# Mutations in a nanobody designed against CutA

The surface covered by this nanobody lies mainly on helices of the bacterial divalent-cation tolerance protein CutA, and extends to adjoining loops and the C-terminal tail. All structures were modeled, and every effect on binding is an estimate that has not been tested by experiment.

Target sequence: MILVATTTPDRATADAIAAALVEQRLAACVQISGPITSVYRWEGAVETGQEWLCTAKTTAERWLEVERLVTELHPYETPELIATPITHASPVYAEWLREQVAESAGRSR

Starting nanobody sequence: QVQLVESGGGLVQVGGSLRLSCVVSGSVSNMLIMGWYRQAPGKRREMVADIYAKGLTFYAGSVKGRFTISRDNAKKTSYLQMNNVKPEDTGVYYCRLISDSDYWGQGTQVTVSS

Computed backbone of the complex, before any changes:
């Protein structure tokens, strides 16, 4: 299981990513946090900006599909889109998570 | 004020083709996802197809290979090309737009007859 993080420049984009990931069964749930302050270097300058953080819970098997969907909706050419392993989860939650993203649903590309 | 207007519905014979259109009027900042949903009598509304701003598409398994979603961003329009239609495709077809908010059209009836 993995936690996927991405940051967006506006709340509407975060909302769209979160809804799309859950509706397409690519994530079991997504939390939206924000506004957050981001500090980063871009084109030689240190910038400070307001962003929204999406944290999606899913399986490693879904990573490539999550990446494709987020990249389609994200306005940046180089968006923050990273995954970290979930090393521990309660058995009940882990079972629920896997059920939400199971490929037995009748959706396809 | 944002409005979604579906057109192109009607009666079609089994195995035939029909093209639905959805025009978005009003000012929207981002047309992130355009979609088509359908509802048969006594059943829940179900997703048929989605198309994302950069062209990624998703289809319900029941329509894959028969239906094609497309969009024309300049005309603020999405299309659903329905080929080889089946009786199960009968229902009210709704267009959806995800932008600053979640918008729905009023629906257009598609009836597949033998």
């Amino acid at each position: 299981m993995i936690l996927v993080a991405t940051t967006t420049p506006d709340r509407a984009t975060a909302d769209a990513i979160a809804a799309a990931l859950v509706e397409q069964r690519l994530a079991a749930c997504v939390q939206i946090s924000g506004p957050i302050t981001s500090v980063y270097r871009w084109e030689g300058a240190v910038e400070t900006g307001q962003e929204w953080l999406c944290t999606a819970k899913t399986t490693a098997e879904r990573w490539l599909e999550v990446e494709r969907l987020v990249t389609e909706l994200h306005p940046y050419e180089t968006p923050e889109l990273i995954a970290t392993p979930i090393t521990h989860a309660s058995p009940v939650y882990a079972e629920w998570l896997r059920e939400q993203v199971a490929e037995s649903a009748g959706r396809s590309r | 004020q944002v409005q979604l207007v579906e057109s192109g519905g009607g009666l079609v014979q089994v195995g035939g083709s029909l093209r639905l259109s959805c025009v978005v009027s009003g000012s929207v900042s981002n047309m992130l996802i355009m979609g088509w949903y359908r509802q048969a009598p006594g059943k829940r509304r179900e997703m048929v197809a989605d198309i994302y701003a950069k062209g990624l598409t998703f289809y319900a398994g029941s329509v894959k290979g028969r239906f094609t979603i497309s969009r024309d961003n300049a005309k603020k329009t999405s299309y659903l090309q329905m080929n080889n239609v089946k009786p199960e495709d009968t229902g009210v077809y709704y267009c959806r737009l995800i932008s600053d908010s979640d918008y729905w059209g009023q629906g257009t009836q598609v009836t597949v007859s033998s």

Residues are numbered sequentially along each chain, without an antibody numbering scheme. Each mutant was made from the best design so far, called the running best, and compared with it.

## Leu32→Phe

Leu32 lay in the binder's CDR1. It had no assignable contacts, because the starting design could not be placed reliably on the target. The Leu32→Phe mutant was predicted to be a better binder and became the running best.

Phe32 packed against the target's Ala12, Thr13, Ala16 and Leu73. Small side chains leave room on a helix for a broad ring, which probably helped anchor the binder.

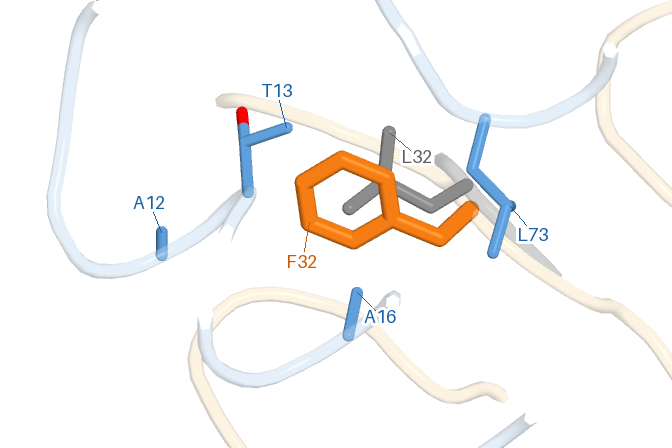
Leu32→Phe beside the target's Ala12, Thr13, Ala16 and Leu73, with the old side chain in gray, the new one in orange and target residues in blue. In every panel, a dashed line is a polar contact in that particular model; the text counts only contacts that most of the models share.

## Ile98→Met

In CDR3, Ile98 only grazed the target's Glu23. Incorporating Ile98→Met raised the predicted affinity, and the mutation was kept.

Met98 lay against the target's Ala16 and Ala19. Its longer, unbranched side chain apparently reached a nonpolar patch that isoleucine had missed.

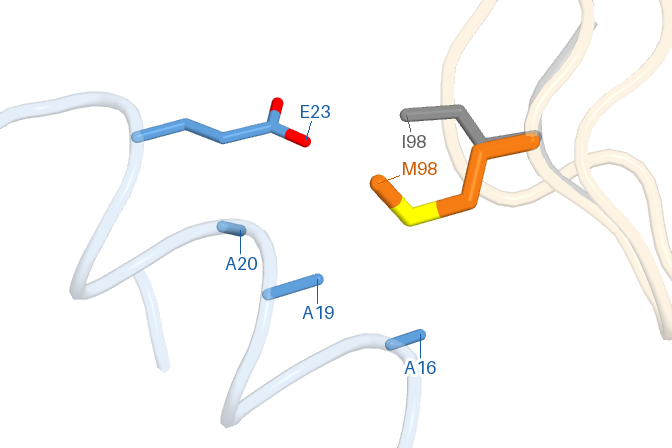
Ile98→Met with the target's Ala16, Ala19, Ala20 and Glu23.

## Phe32→Leu

This mutation restored the original CDR1 residue, removing the ring that touched the target's Ala12, Thr13, Ala16 and Leu73. With Met98 now present, Phe32→Leu was a setback for modeled binding, so Phe32 stayed.

Leu32 retained only the Ala16 contact. The binder's Ile33 picked up the target's Leu73, but this seemingly could not replace the ring's wider coverage.

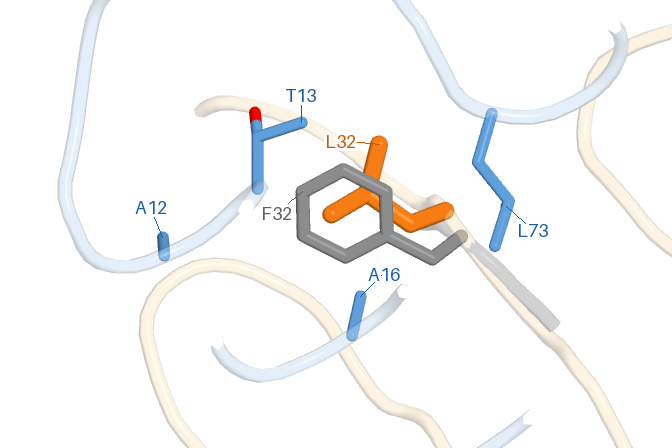
Phe32→Leu with the target's Ala12, Thr13, Ala16 and Leu73.

## Leu56→Phe

Leu56, in CDR2, packed against the target's Arg68 and Glu72, and its backbone formed a hydrogen bond to Glu72. Predicted binding worsened greatly with Leu56→Phe, and the mutant was discarded.

Phe56 touched the same two residues but lacked the hydrogen bond. A rigid ring may have fitted poorly between their long side chains and shifted the loop.

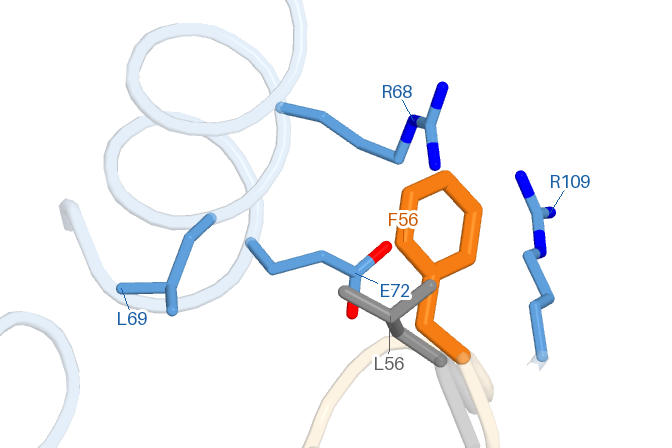
Leu56→Phe with the target's Arg68, Leu69, Glu72 and Arg109.

## Met98→Thr

Met98 extended from CDR3 to the target's Ala16 and Ala19. The expected consequence of Met98→Thr for complex formation was a loss, and methionine was retained.

Thr98 made no lasting contact with the target, probably because it was too short and polar for the alanine patch. The binder's Lys64 gained packing against the target's Arg109 without offsetting the loss.

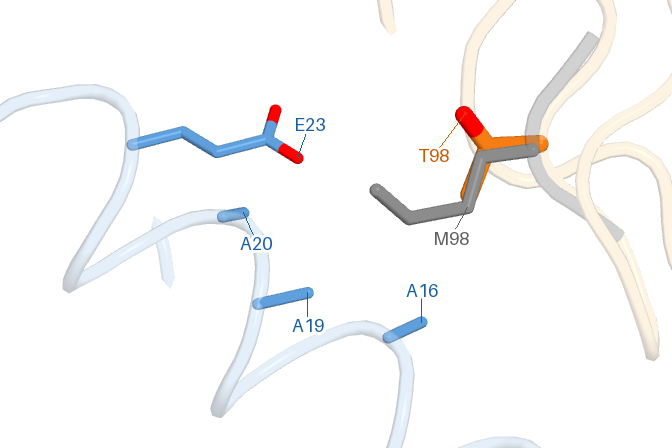
Met98→Thr with the target's Ala16, Ala19, Ala20 and Glu23.

## Leu56→Met

Leu56 combined packing against the target's Arg68 and Glu72 with a backbone hydrogen bond to the latter. The Leu56→Met mutant was computed to bind about as well as the running best, which remained unchanged.

Met56 preserved these interactions and also touched the target's Arg109. A flexible, uncharged side chain of similar volume appeared to substitute adequately, though the extra contact brought no clear benefit.

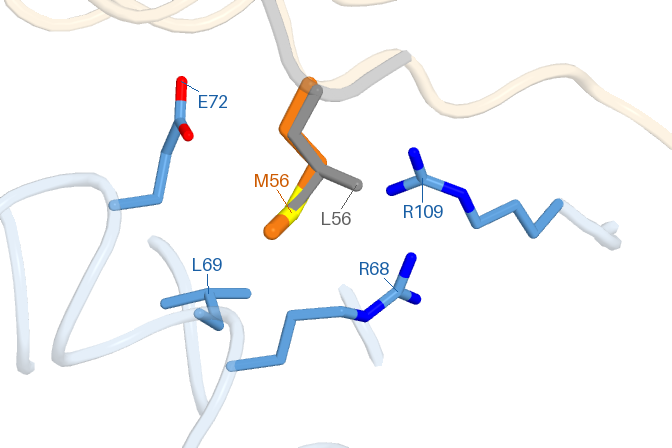
Leu56→Met with the target's Arg68, Leu69, Glu72 and Arg109.

## Asp50→Glu

Asp50, in CDR2, formed a hydrogen bond with the target's Gln24. Incorporating Asp50→Glu left the predicted affinity essentially unaltered, and it was not adopted.

Glu50 kept the bond but brought its negative charge close to the target's Glu23. The added length thus offered no new partner, and any repulsion was apparently mild.

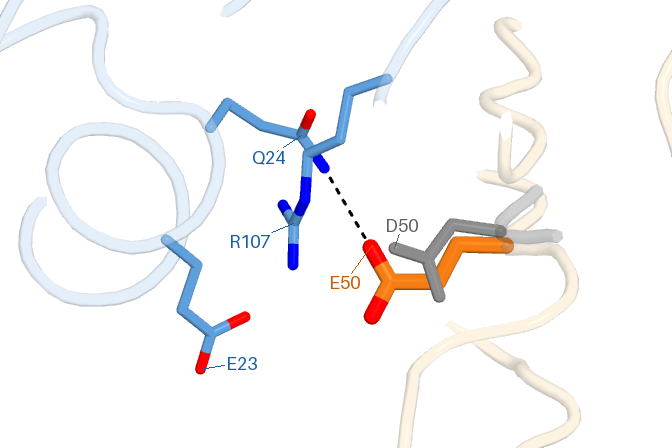
Asp50→Glu with the target's Glu23, Gln24 and Arg107.

## Phe58→Glu

The ring of Phe58, also in CDR2, rested against the target's Gln24. In the model, Phe58→Glu was detrimental to binding, so it was dropped.

Glu58 packed against the target's Arg109 instead. Elsewhere, the binder's Tyr52 lost its contact with the target's Ala20, and backbone hydrogen bonds from binder Lys54 to target Glu72 and from binder Gly61 to target Gly106 disappeared. These scattered losses suggested that the ring had helped seat the surrounding interface.

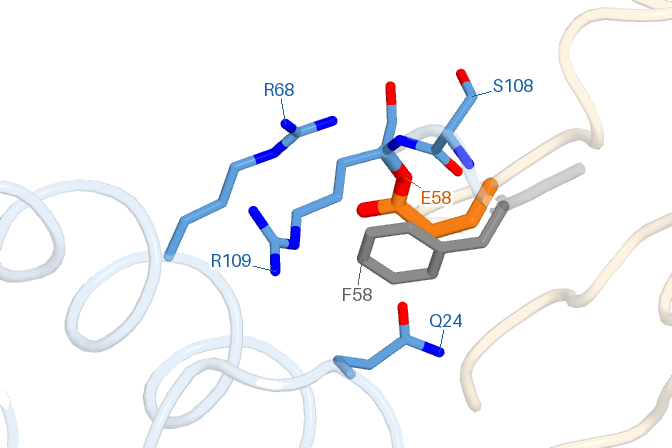
Phe58→Glu with the target's Gln24, Arg68, Ser108 and Arg109.

## Phe58→Tyr

Here a hydroxyl group was added to the Phe58 ring, whose partner on the target was Gln24. Computed binding improved with Phe58→Tyr, and this mutant became the running best.

Tyr58 kept the Gln24 contact and also reached the target's Leu69. No hydrogen bond from the hydroxyl was seen, so the benefit may have come from slightly extended packing.

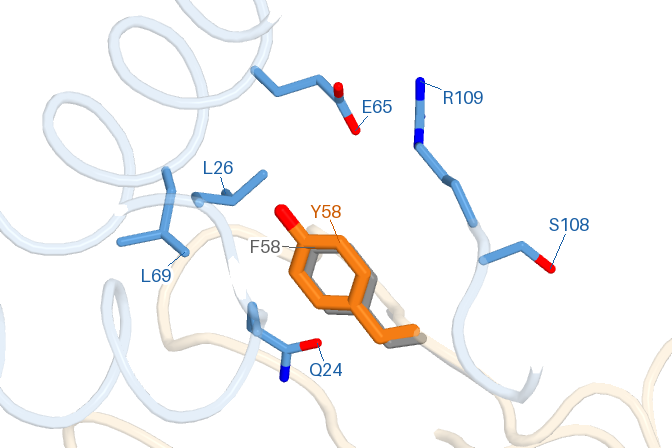
Phe58→Tyr with the target's Gln24, Leu26, Glu65, Leu69, Ser108 and Arg109.

## Leu56→Val

In the updated running best, Leu56 touched the target's Arg68, Glu72 and Arg109 and kept its backbone bond to Glu72. Leu56→Val brought a large predicted loss in complex formation and was rejected.

The mutant had no reliable binding orientation, so its contacts could not be read. Valine is shorter than leucine and branches next to the backbone, and it may have underfilled the site or disturbed the loop.

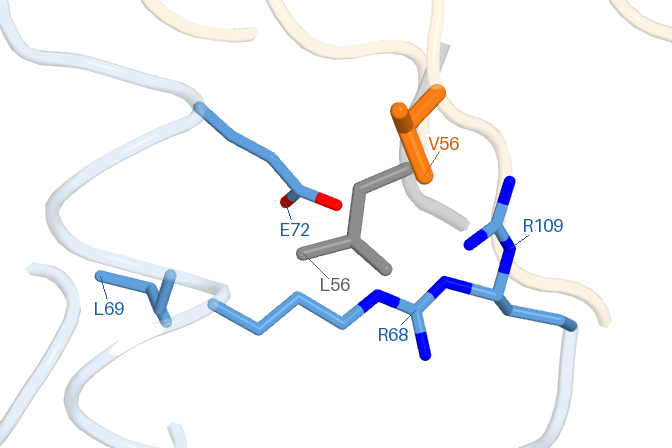
Leu56→Val with the target's Arg68, Leu69, Glu72 and Arg109.

## Met98→Pro

At this stage, the binder's Met98 packed against the target's Ala16. The Met98→Pro mutant was predicted to be a far worse binder than the running best and was set aside.

Pro98 had no persistent target contact. The binder's Phe32 also lost the target's Thr13, although Tyr52 of the binder gained a hydrogen bond to the target's Gln24. Proline lacks both methionine's reach and a backbone amide hydrogen, so it may have distorted CDR3 as well as vacating the patch.

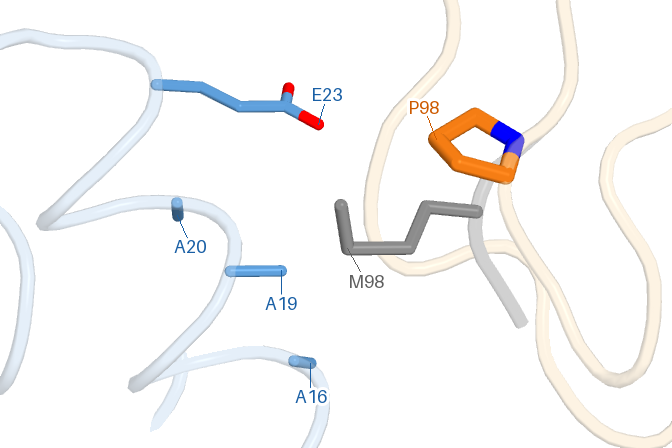
Met98→Pro with the target's Ala16, Ala19, Ala20 and Glu23.

## Ala53→Ile

Ala53, in CDR2, made only marginal contact with the target's Glu72. Incorporating Ala53→Ile boosted the expected affinity, and it was carried forward.

Ile53 packed against the target's Leu73, and the neighboring binder residue Tyr52 gained a hydrogen bond to the target's Gln24. A medium-sized aliphatic side chain probably complemented the leucine and helped settle the loop.

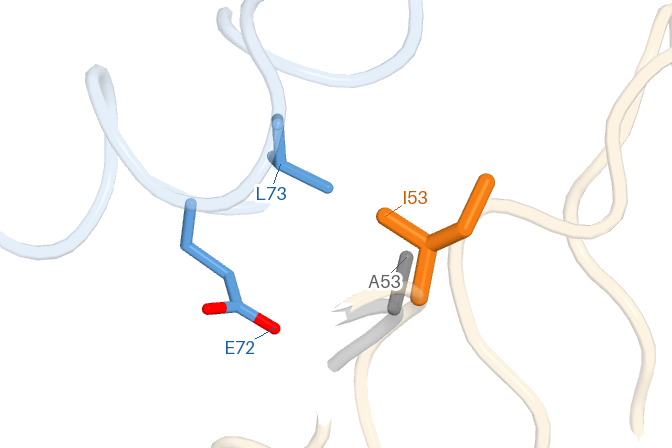
Ala53→Ile with the target's Glu72 and Leu73.

## Leu56→Arg

With Ile53 in place, the binder's Leu56 packed against the target's Glu72 and Arg109, and its backbone still bonded to Glu72. Leu56→Arg was a severe setback for modeled binding, and leucine was kept.

Arg56 preserved those contacts and also touched the target's Arg68, but it placed a positive charge near both arginines. The backbone bond between binder Gly61 and target Gly106 was lost. Charge repulsion was the likely cause, despite the nearby glutamate.

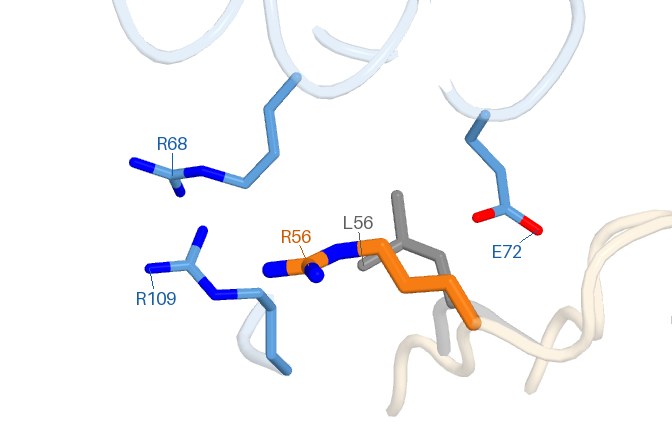
Leu56→Arg with the target's Arg68, Glu72 and Arg109.

## Tyr52→Trp

Tyr52, in CDR2, packed against the target's Ala20, Leu69, Glu72 and Leu73 while hydrogen bonding to Gln24. Predicted binding worsened sharply with Tyr52→Trp, which was not retained.

Trp52 still touched Leu69, Glu72 and Leu73, but it lost Ala20 and met Gln24 without a hydrogen bond. The binder's Tyr58 shifted from the target's Gln24 to Arg107. The larger ring probably crowded a site suited to tyrosine's shape and hydroxyl.

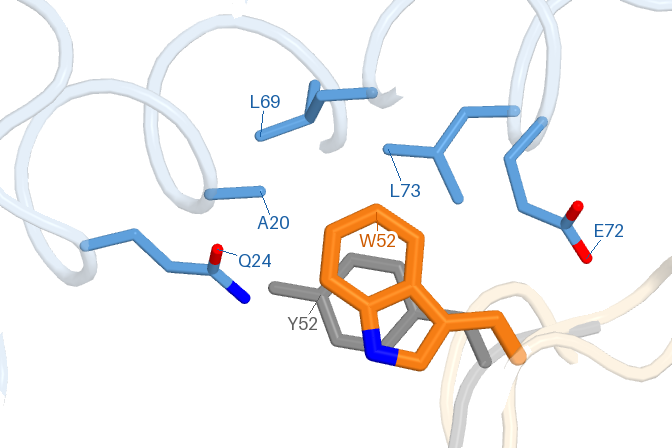
Tyr52→Trp with the target's Ala20, Gln24, Leu69, Glu72 and Leu73.

## Leu56→Trp

The binder's Leu56 lay against the target's Glu72 and Arg109, with its backbone bonded to Glu72. For complex formation, the computed consequence of Leu56→Trp was a large loss, and the running best stood.

Trp56 kept these interactions and added the target's Arg68 and Leu69, while binder Lys64 reached target Arg109. However, the binder's Tyr52 lost the target's Ala20. More contacts did not mean a better fit, possibly because the bulky ring displaced the rest of CDR2.

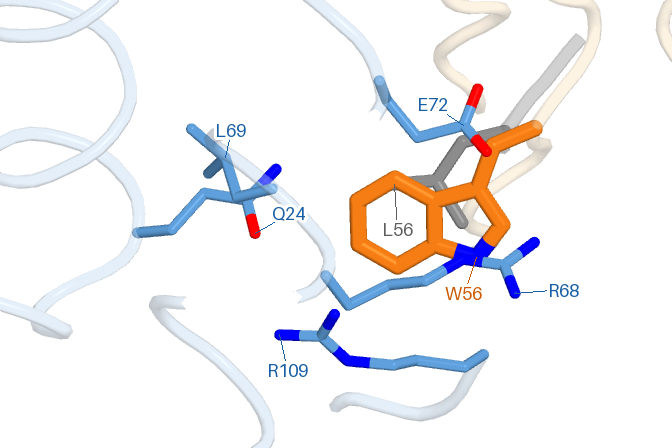
Leu56→Trp with the target's Gln24, Arg68, Leu69, Glu72 and Arg109.

## Ile53→Phe

The binder's Ile53 packed against the target's Leu73. The Ile53→Phe mutant was predicted to be a worse binder than the running best, so isoleucine remained.

Phe53 found no stable contact. The hydrogen bond from binder Tyr52 to target Gln24 and the packing of binder Met98 against target Ala19 were lost, and binder Asp102 approached the like-charged target Glu23. The ring may have been too large to sit against Leu73, shifting the binder.

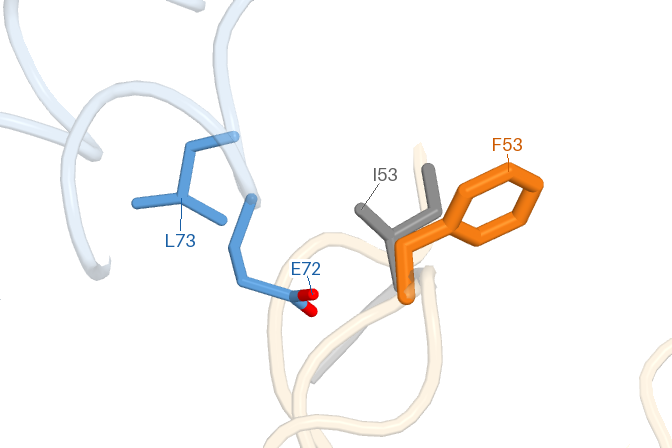
Ile53→Phe with the target's Glu72 and Leu73.

## Ile33→Leu

Ile33, in CDR1, lightly brushed the target's Ala20 and Leu73. Incorporating Ile33→Leu increased the predicted affinity, and the mutation was kept.

Leu33 itself had no consistent target contact. The binder's Leu56 gained the target's Leu69, while its Met98 lost the target's Ala19. These contacts did not clearly explain the gain, which may have been an indirect effect of packing within the nanobody.

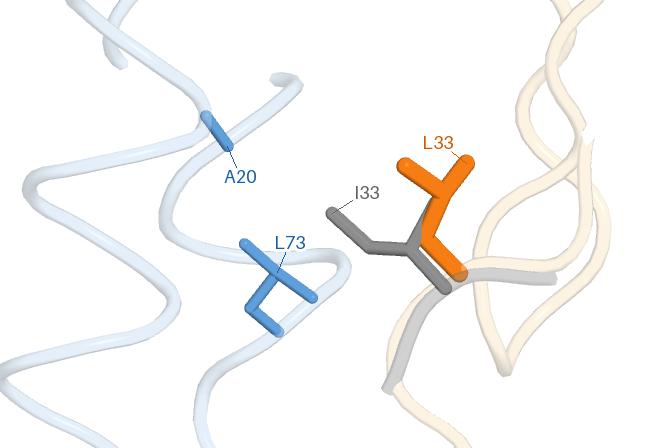
Ile33→Leu with the target's Ala20 and Leu73.

## The final design

The best design overall carried Leu32→Phe/Ile33→Leu/Ala53→Ile/Phe58→Tyr/Ile98→Met. It was predicted to bind far better than the starting nanobody, and its interface was modeled with confidence.

Final nanobody sequence: QVQLVESGGGLVQVGGSLRLSCVVSGSVSNMFLMGWYRQAPGKRREMVADIYIKGLTYYAGSVKGRFTISRDNAKKTSYLQMNNVKPEDTGVYYCRLMSDSDYWGQGTQVTVSS

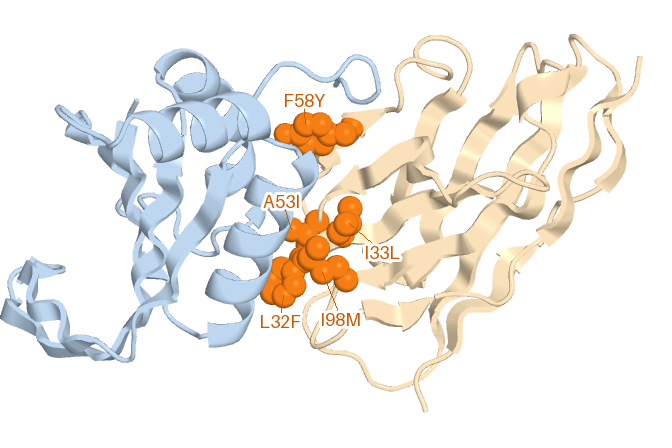
The whole final complex, with the target in pale blue, the binder in pale orange and the side chains that differ from the start as orange spheres.

## What the predictions favor on CutA

The predictions favored nonpolar coverage of the target's small helical side chains, with an aromatic ring at binder position 32 over Ala12, Thr13, Ala16 and Leu73, and a long, flexible methionine at position 98 reaching Ala16.

CDR2 carried much of the interface. The models preferred tyrosine at position 52, which joined packing against the target's Ala20, Leu69, Glu72 and Leu73 to a hydrogen bond with Gln24. Position 56 called for an uncharged, medium-length side chain, leucine or methionine, and the backbone of binder residues 54 to 56 bonded to the target's Glu72. Tyrosine was preferred at 58, and either acidic residue served at 50. Isoleucine at 53 and leucine at 33 were also favored, although neither held a steady target contact in the final model.

Polar contacts completed that model. Binder Arg96 and Asp50 formed salt bridges with target Glu23 and Arg107, respectively, and binder Tyr59, Gly61 and Lys64 hydrogen bonded to the target's tail. Their individual contributions were not isolated.

The predictions argued against aromatic rings, valine or a positive charge at binder position 56, tryptophan at 52, phenylalanine at 53, glutamate at 58, and threonine or proline at 98. Overall, they favored side chains sized to their sites that left the neighboring contacts of CDR2 intact.